# Nanobody designs against the I79–L90 stretch, the 95–99 helix and the 103–107 segment of a bacterial holo-[acyl-carrier-protein] synthase

The target is holo-[acyl-carrier-protein] synthase from Bacteria, the enzyme that loads the phosphopantetheine arm onto acyl carrier protein. None of these binders has been made or tested; the structures are computed models, and every effect on binding is a prediction.

Target sequence: MIIGIGTDIVEIERIREMIARHGDHFLNRCFTPNEIEYAQRHRDSAVRFSGRWAAKEAVVKVLGTGFVQGITFHDIEVISLHTGQPTVQLSGEALQISQQLKIAEIKLTISHAREYATATAIGVSA

Starting nanobody sequence: QVQLVESGGGLVQAEGSLRLSCLVSGDISRYYFMGWYRQAPGKQREFVARIDSLGGTDYADSVRGRFTISKDNSKKTLYLQMGSLQPEDTAVYYCRLYSTLDYWGQGTQVTVSS

Computed backbone of the complex, before any changes:
């Protein structure tokens, strides 16, 4: 059963500017070490960071809360299969809320074009 | 609940081999990631090896070329073949299954003597 759906779209240049202006402070606040390592393997890492950003926003919309009540960007980690297919792991407050909602899994997809990255997340029950 | 039971640990001499097993009480084919982590005394738990649902593998640099992760969906078992063991591989080894939710085993001790 579908418990919730969320989508988000972000301008890649917005993320590129935040990286250029704030550097590691922005990256460490919004992304896990694993996500930073993944994105930095790519020639244009801002594209990959933008996809992860959109994914975290989409997942928070599945939870219905926004980034409030102790939910942080680090509570939502995007982990890709070797094929590039994204998956999501929850921790902290995001995990607790997902359990209260009886979410067994969050399905995730990420796409980008030249100027935008977008993500869609679907919370499903067992 | 999903239960994970590790086995195959023990005492082995340097340059020896061990095979760890992790028996899962449920269907392992539905988990995106399965892996092994280890914790030596006084250290943080660290990543060792991972296999994803589509068969892709990844290894910590310290074990690459010496350890091999595999799984058998029909036997509901995750394996870690450890070769060329060194004293620094001494640790408690934990099995992990994860997707959105996260499950850990109790751990099995591996001790490598010089």
């Amino acid at each position: 059963m579908i418990i919730g759906i969320g989508t988000d779209i972000v301008e890649i240049e917005r993320i590129r500017e935040m990286i250029a202006r704030h550097g590691d402070h922005f990256l460490n606040r919004c992304f896990t070490p694993n996500e930073i390592e993944y994105a930095q393997r790519h020639r244009d890492s801002a594209v990959r960071f933008s996809g992860r950003w959109a994914a975290k926003e989409a997942v928070v919309k599945v939870l219905g809360t926004g980034f409030v009540q102790g939910i942080t960007f680090h509570d939502i980690e995007v982990i890709s299969l070797h094929t590039g297919q994204p998956t999501v792991q929850l921790s902290g407050e995001a995990l607790q809320i997902s359990q209260q909602l009886k979410i067994a899994e969050i399905k995730l997809t990420i796409s980008h074009a030249r100027e935008y990255a977008t993500a869609t997340a679907i919370g499903v029950s067992a | 609940q999903v239960q994970l039971v590790e086995s195959g640990g023990g005492l082995v001499q340097a340059e020896g081999s061990l095979r760890l097993s992790c028996l899962v009480s449920g269907d392992i084919s539905r988990y995106y990631f399965m892996g092994w982590y280890r914790q030596a005394p006084g250290k943080q738990r660290e990543f060792v090896a991972r296999i994803d649902s589509l068969g892709g593998t990844d290894y910590a640099d310290s074990v690459r070329g010496r350890f091999t992760i595999s799984k058998d969906n029909s036997k509901k078992t995750l394996y870690l073949q450890m070769g060329s063991l060194q004293p620094e591989d001494t640790a408690v080894y934990y099995c992990r299954l994860y997707s959105t939710l996260d499950y850990w085993g109790q751990g099995t001790q591996v001790t490598v003597s010089s």

## The starting design and how it sits

Residues are numbered sequentially along each chain, not by an antibody scheme. In the starting model, three binder loops share the surface. From CDR1, Y32 packs on target L81, T87 and E105 and hydrogen-bonds to E105, while F33 lies against I79, S80, L81 and T87. From CDR2, D52 hydrogen-bonds to H82 and to its backbone, L54 packs on L81 and T83, and the backbone of G56 hydrogen-bonds to H82. From CDR3, T100 packs on L90, E105 and I106, pairs backbone to backbone with L90, and hydrogen-bonds to the backbones of V88 and I106. This is the working design at the outset.

## CDR1 and CDR2 over L81 and T83

Introducing F to E at position 33 and L to I at position 54 into the binder sharply decreases its predicted affinity for the target. F33 covers I79, S80, L81 and T87, and L54 covers L81 and T83; with both changed, the model finds no reliable placement. A charged E probably suits the greasy I79 and L81 poorly, but the pair doesn't show how much each substitution contributes. The working design stays as it is.

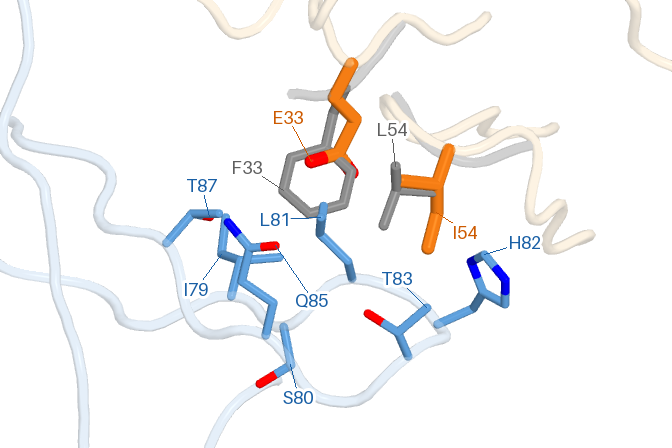
F33E and L54I, laid onto the earlier design's pose, with old side chains gray, new ones orange and target residues, including I79, L81 and T83, blue. In every panel, a dashed line is a polar contact in that particular model; the text follows the consensus of the predictions, so the two can differ.

It is through L to F at position 54 that the binder is modified, and its predicted affinity for the target falls steeply. This single substitution is enough to cost the model its dependable pose. L54 packs on target L81 and T83, and the likely trouble is that F's ring is bulkier and more rigid than L's side chain. The starting design remains the working design.

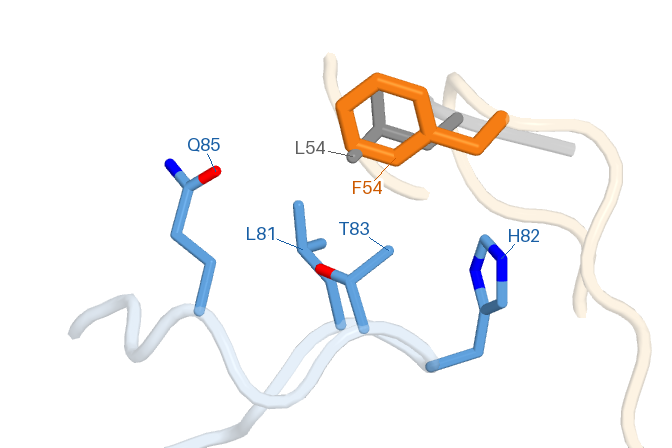
L54F, laid onto the earlier design's pose, near target residues L81, H82, T83 and Q85.

## CDR3 and the edge of CDR2

Introduce Y to S at position 98 and what you get is essentially no predicted shift in binding. Y98 only grazes target I79 and Q89, and S98 keeps a light touch on Q89. Nearby, T100 loses its hydrogen bond to the backbone of V88. The small stake Y98 has in the interface probably explains why losing its ring matters so little. The substitution isn't carried forward.

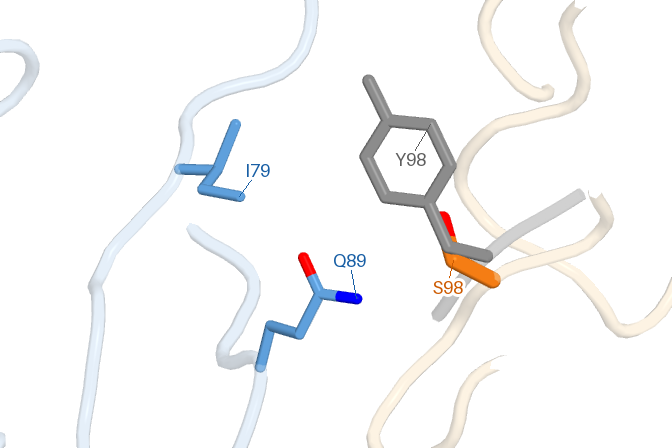
Y98S beside target residues I79 and Q89.

Introducing L to T at position 101 into the binder greatly decreases its predicted affinity for the target. L101 makes only slight contact with L95 and A104, yet the T101 model has no trustworthy placement. T is smaller and more polar than L, which may suit L95 less well, though such light contacts don't account for so large a drop. The working design keeps L101.

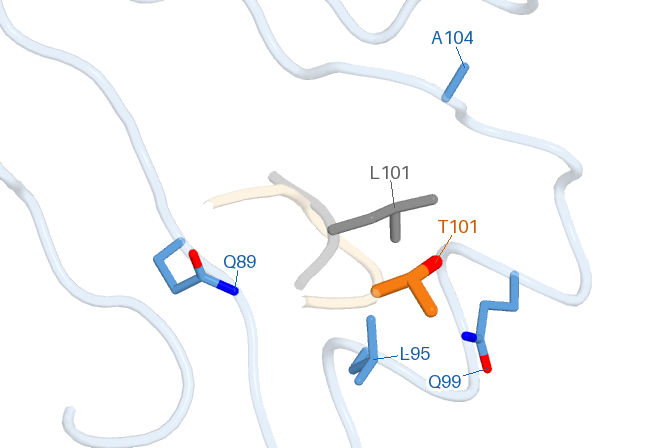
L101T, laid onto the earlier design's pose, near target residues Q89, L95, Q99 and A104.

It is through G to N at position 55 that the binder is modified, and its predicted affinity for the target rises. Position 55 sits in CDR2, where G and N alike make only marginal contact with H82. The contacts therefore don't explain the gain. N55 is carried forward into the new working design.

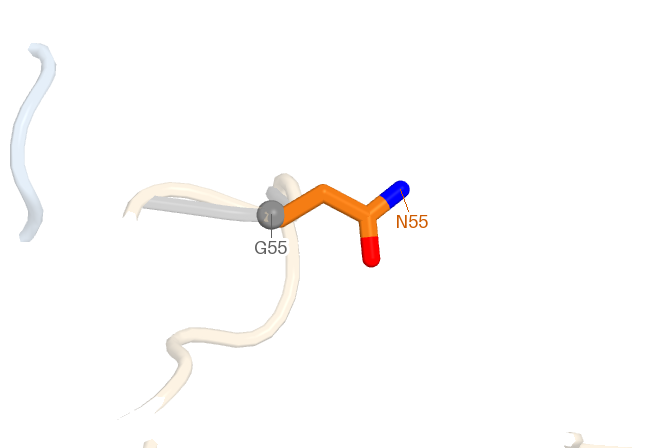
G55N in CDR2, with no target residue close enough to be drawn.

Introduce S to T at position 99 and what you get is a severe predicted decline in binding. S99 lies in CDR3, lightly touching target V88, Q89 and E105. T adds just one methyl group, but the model loses its secure pose. Those slight contacts give no clear reason for a loss this large. S99 stays in the working design.

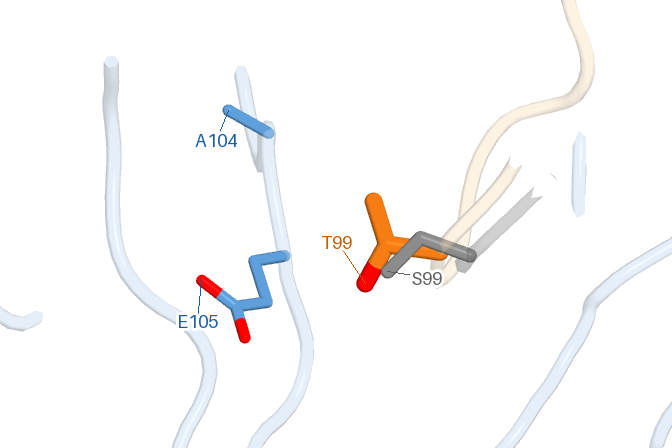
S99T near target residues A104 and E105.

Introducing L to Y at position 101 into the binder increases its predicted affinity for the target. Where L101 only skims L95 and A104, Y101 packs on L95, S98, Q99, I103 and A104, and hydrogen-bonds to S98 and to the backbone of I103. T100 gives up its hydrogen bond to the V88 backbone. Y's large ring and polar hydroxyl plausibly suit this mix of greasy and polar neighbors. Y101 joins N55 in the working design.

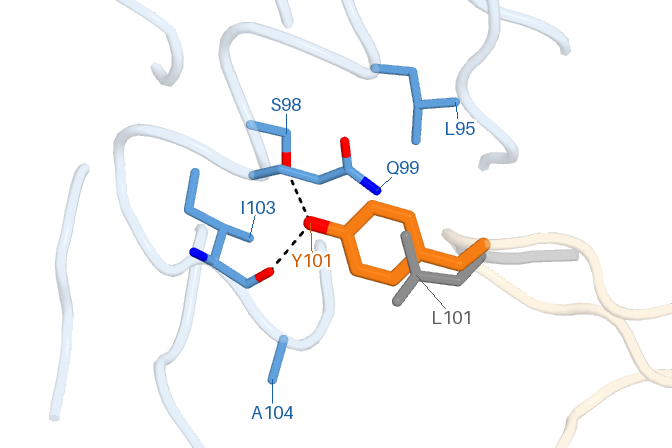
L101Y with target residues L95, S98, Q99, I103 and A104.

## All three loops along the strands

It is through F to I at position 33 and L to S at position 54 that the binder is modified, and its predicted affinity for the target drops heavily. I33 keeps I79 and L81 but loses the packing F33 has on S80 and T87. S54 merely skirts H82 and T83, where L54 packs on L81 and T83, and the G56 backbone loses its hydrogen bond to H82. Less greasy surface at both positions is a reasonable explanation, with the two effects unseparated. The working design is unchanged.

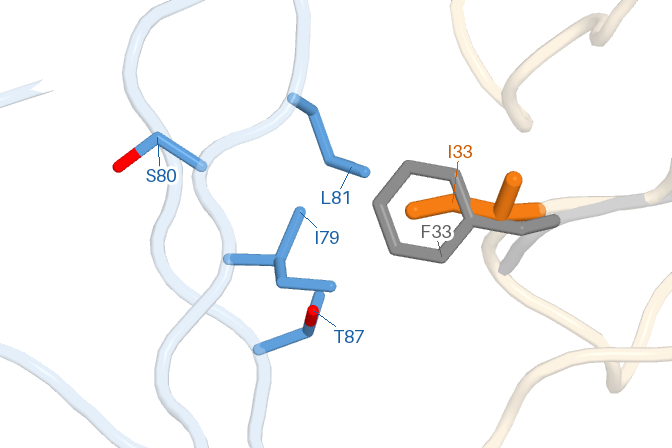
F33I near target residues I79, S80, L81 and T87.

Introduce D to T at position 52 and Y to S at position 101 and what you get is a large predicted decline in binding. D52 packs on L81 and H82 and hydrogen-bonds to H82 and its backbone; Y101 makes the broad contact with L95, S98, Q99, I103 and A104. After both substitutions no pose can be relied on. T lacks D's charge and S lacks Y's ring, so either loss could contribute. D52 and Y101 both stay.

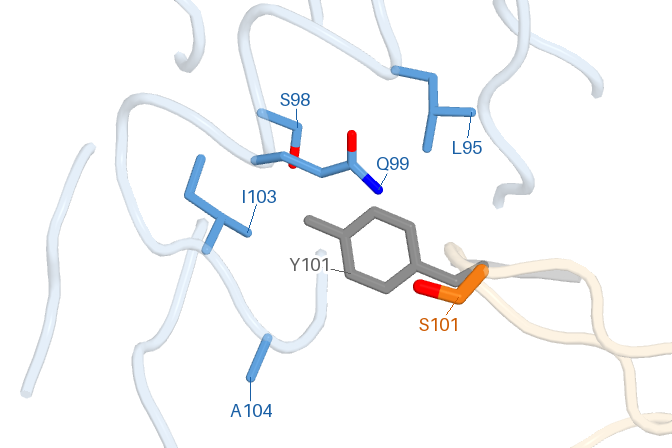
Y101S, laid onto the earlier design's pose, with target residues L95, S98, Q99, I103 and A104.

Introducing Y to T at position 32 and Y to T at position 98 into the binder decreases its predicted affinity for the target. In the working design Y32 packs on L81 and T87 and hydrogen-bonds to E105, but T32 keeps only the packing on T87. T98 holds on to Q89 and drops I79. F33 also loses S80, and T100 loses a backbone pairing with V88. The missing link to E105 is a likely contributor, though the pair leaves this unproven. Neither substitution is kept.

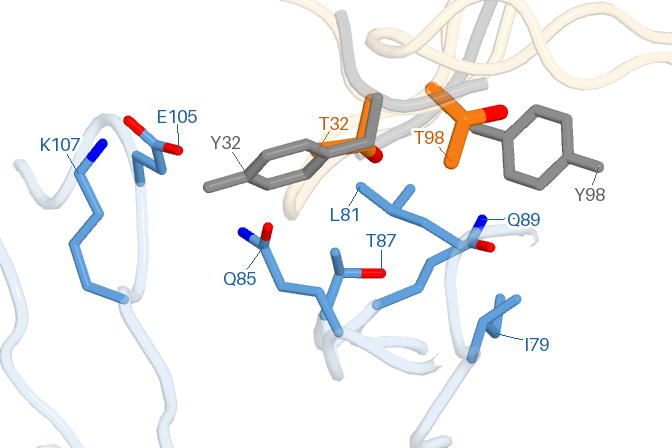
Y32T and Y98T, with target residues including L81, T87, Q89 and E105.

It is through G to H at position 56 that the binder is modified, and its predicted affinity for the target falls by a wide margin. H56 packs on target H82, and so does L54, but the backbone hydrogen bond from position 56 to H82 is gone. D52 also loses its packing on H82 and its hydrogen bond to the H82 backbone, and F33 loses S80. H is far bulkier than G, which probably disturbs this part of CDR2. G56 remains in the working design.

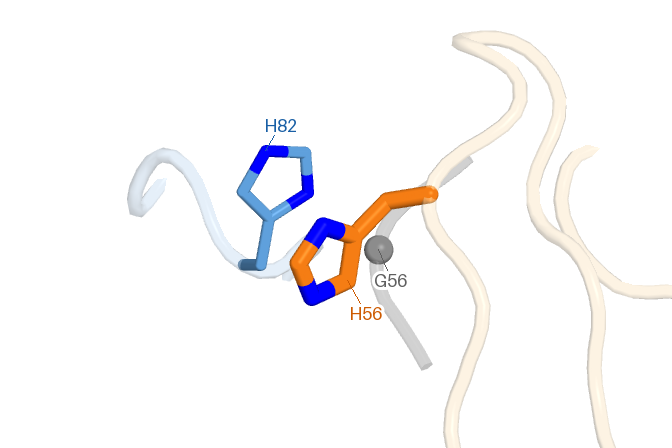
G56H beside target residue H82.

Introduce Y to S at position 98 and D to E at position 102 and what you get is a predicted improvement in binding. S98 gives up Y98's packing on I79 and Q89 for a faint touch on Q89, while D102 and E102 both barely reach Q89. T100 loses its backbone pairing with V88. The contacts don't explain the gain. Y98S alone is neutral in the starting design, but nothing here isolates D102E, so the credit stays open. Both substitutions enter the working design.

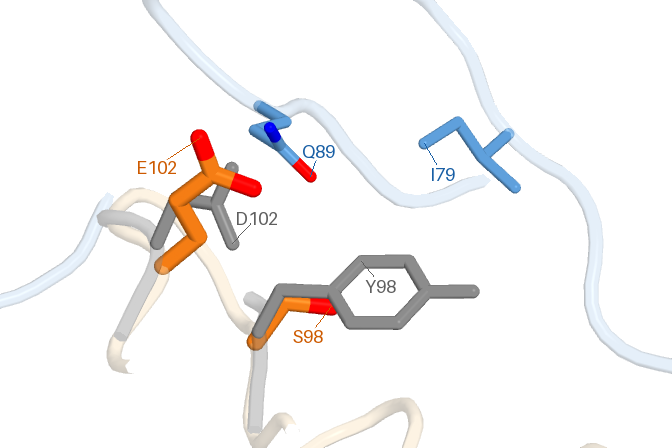
Y98S and D102E, with target residues I79 and Q89.

Introducing D to N at position 52 and R to G at position 96 into the binder markedly decreases its predicted affinity for the target. D52 hydrogen-bonds to H82 and its backbone, and R96 in CDR3 hydrogen-bonds to Q89. The altered model has no convincing placement. N is close to D in size but has no charge, and G has no side chain to replace R's, so both changes are plausible causes. The working design keeps D52 and R96.

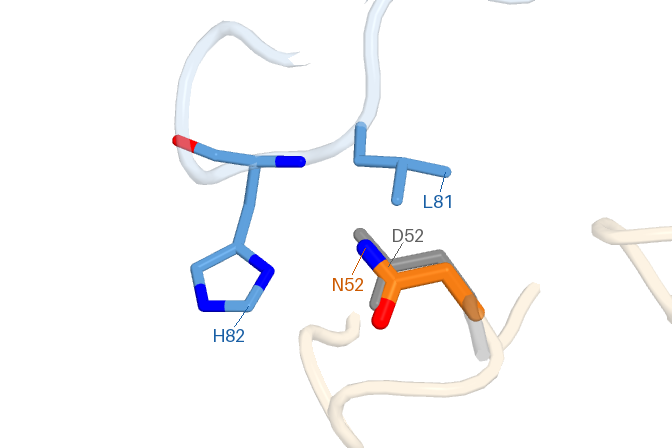
D52N, laid onto the earlier design's pose, near target residues L81 and H82.

## Around T83, E105 and I106

It is through L to M at position 54 that the binder is modified, and its predicted affinity for the target holds roughly steady. M54 still packs on T83 but gives up the packing L54 has on L81. M is also greasy, and more flexible than F, which may be why it is tolerated here. With no gain to carry forward, L54 stays.

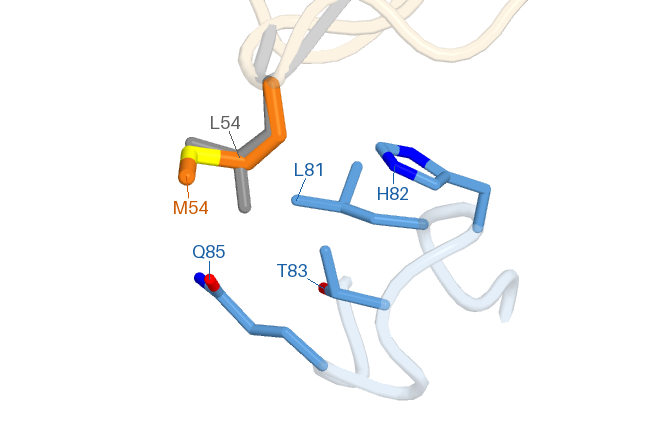
L54M near target residues L81, H82, T83 and Q85.

Introduce T to N at position 100 and what you get is a steep predicted decline in binding. N100 keeps the backbone pairing with L90 and the hydrogen bond to the I106 backbone, and even adds one to the V88 backbone. It loses the packing on L90, however, and neighboring Y101 no longer packs on S98 or A104. N is more polar than T and probably suits L90 less well. T100 is retained.

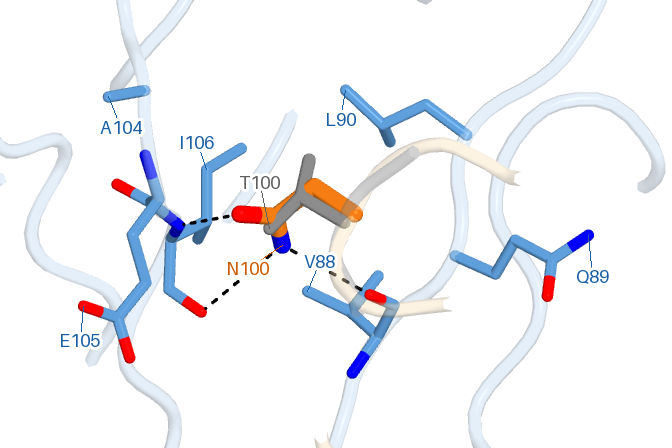
T100N with target residues V88, Q89, L90, A104, E105 and I106.

Introducing F to H at position 33 and D to G at position 52 into the binder drastically decreases its predicted affinity for the target. F33 packs on I79 and L81, while D52 serves L81 and H82, and the model holds neither in a credible pose once both are changed. H is more polar than F, and G lacks D's charged side chain. Either could do the damage, and the pair can't say which. The working design stands.

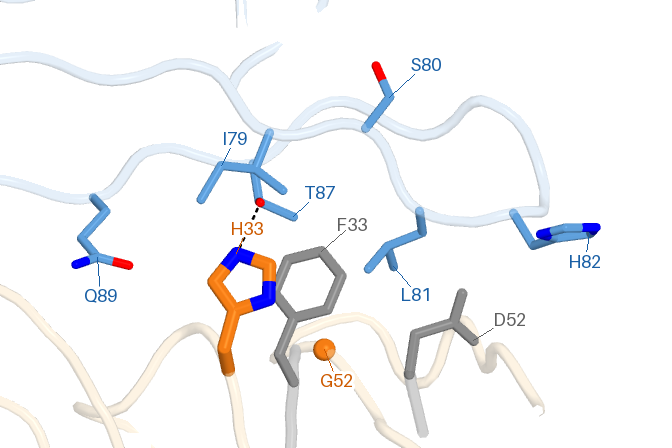
F33H and D52G, with target residues including I79, L81, H82 and T87.

It is through S to W at position 53 and T to V at position 100 that the binder is modified, and its predicted affinity for the target plunges. S53 hardly meets L81, whereas W53 packs on it. V100 keeps its backbone pairing and packing with L90 but loses the packing on E105 and the hydrogen bond to the I106 backbone. L54 also loses T83, and Y101 loses A104. V's side chain can't hydrogen-bond, a likely part of the loss, though W53 may share the blame. Neither is adopted.

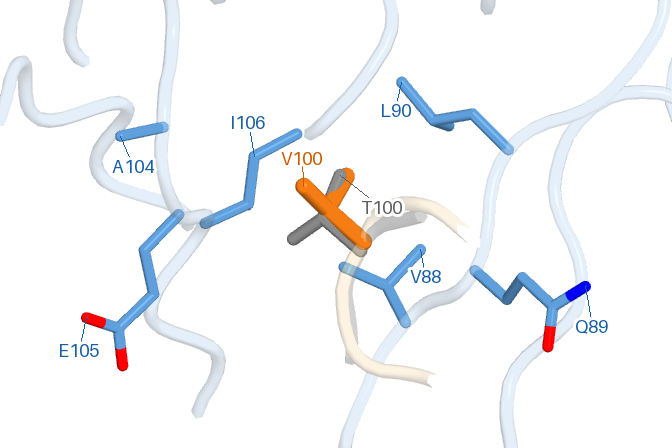
T100V with target residues V88, Q89, L90, A104, E105 and I106.

Introduce Y to K at position 32 and what you get is no clear predicted shift in binding. Y32 packs on T87 and E105 and hydrogen-bonds to E105; K32 packs on T87 and forms a salt bridge with E105. K's positive charge suits E105's negative one, which may make up for the lost ring. Y32 stays in the working design.

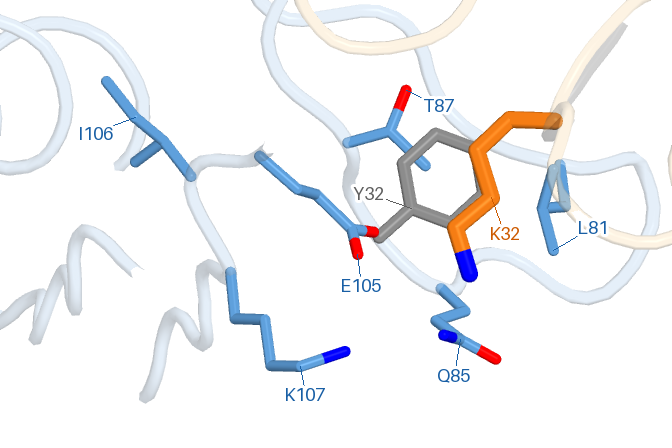
Y32K with target residues including T87, E105 and K107.

## What this target wants from a binder

The best design overall carries G55N, Y98S, L101Y and D102E, and its predicted affinity is far above that of the starting nanobody.

Final nanobody sequence: QVQLVESGGGLVQAEGSLRLSCLVSGDISRYYFMGWYRQAPGKQREFVARIDSLNGTDYADSVRGRFTISKDNSKKTLYLQMGSLQPEDTAVYYCRLSSTYEYWGQGTQVTVSS

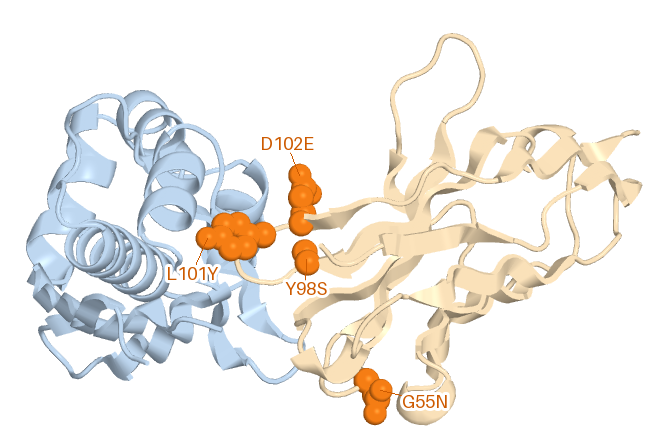
The whole final complex, target pale blue and binder pale orange, with the side chains that differ from the start shown as orange spheres.

The predictions favor a binder that holds the surface from several sides. At position 101 they favor a large aromatic with a hydroxyl, Y, reaching L95, S98, Q99, I103 and A104; T does badly there alone, and S does badly alongside D52T. At position 100 they favor T, small enough to pack on L90 and able to hydrogen-bond to the I106 backbone. N fails alone, and V fails alongside S53W.

In CDR2, position 54 wants a greasy, flexible side chain: L or M serves, F does not, and I and S appear only in failing pairs. Position 56 favors G, whose backbone meets H82. D52 is best kept for its charge and its bonds to H82, although T, N and G are all tested with a partner. The same doubt covers F33, where E, I and H each fail in company, and R96, which bonds to Q89.

Position 32 seems to want a partner for E105, either Y or K. Position 98 can be small, since S is neutral alone and present in the best design. N55 helps for reasons the contacts don't reveal, E102 has support only together with S98, and S99 is best left alone. Above all, the predictions warn against bulk at 54 and 56 and against giving up the polar links to H82, E105 and I106.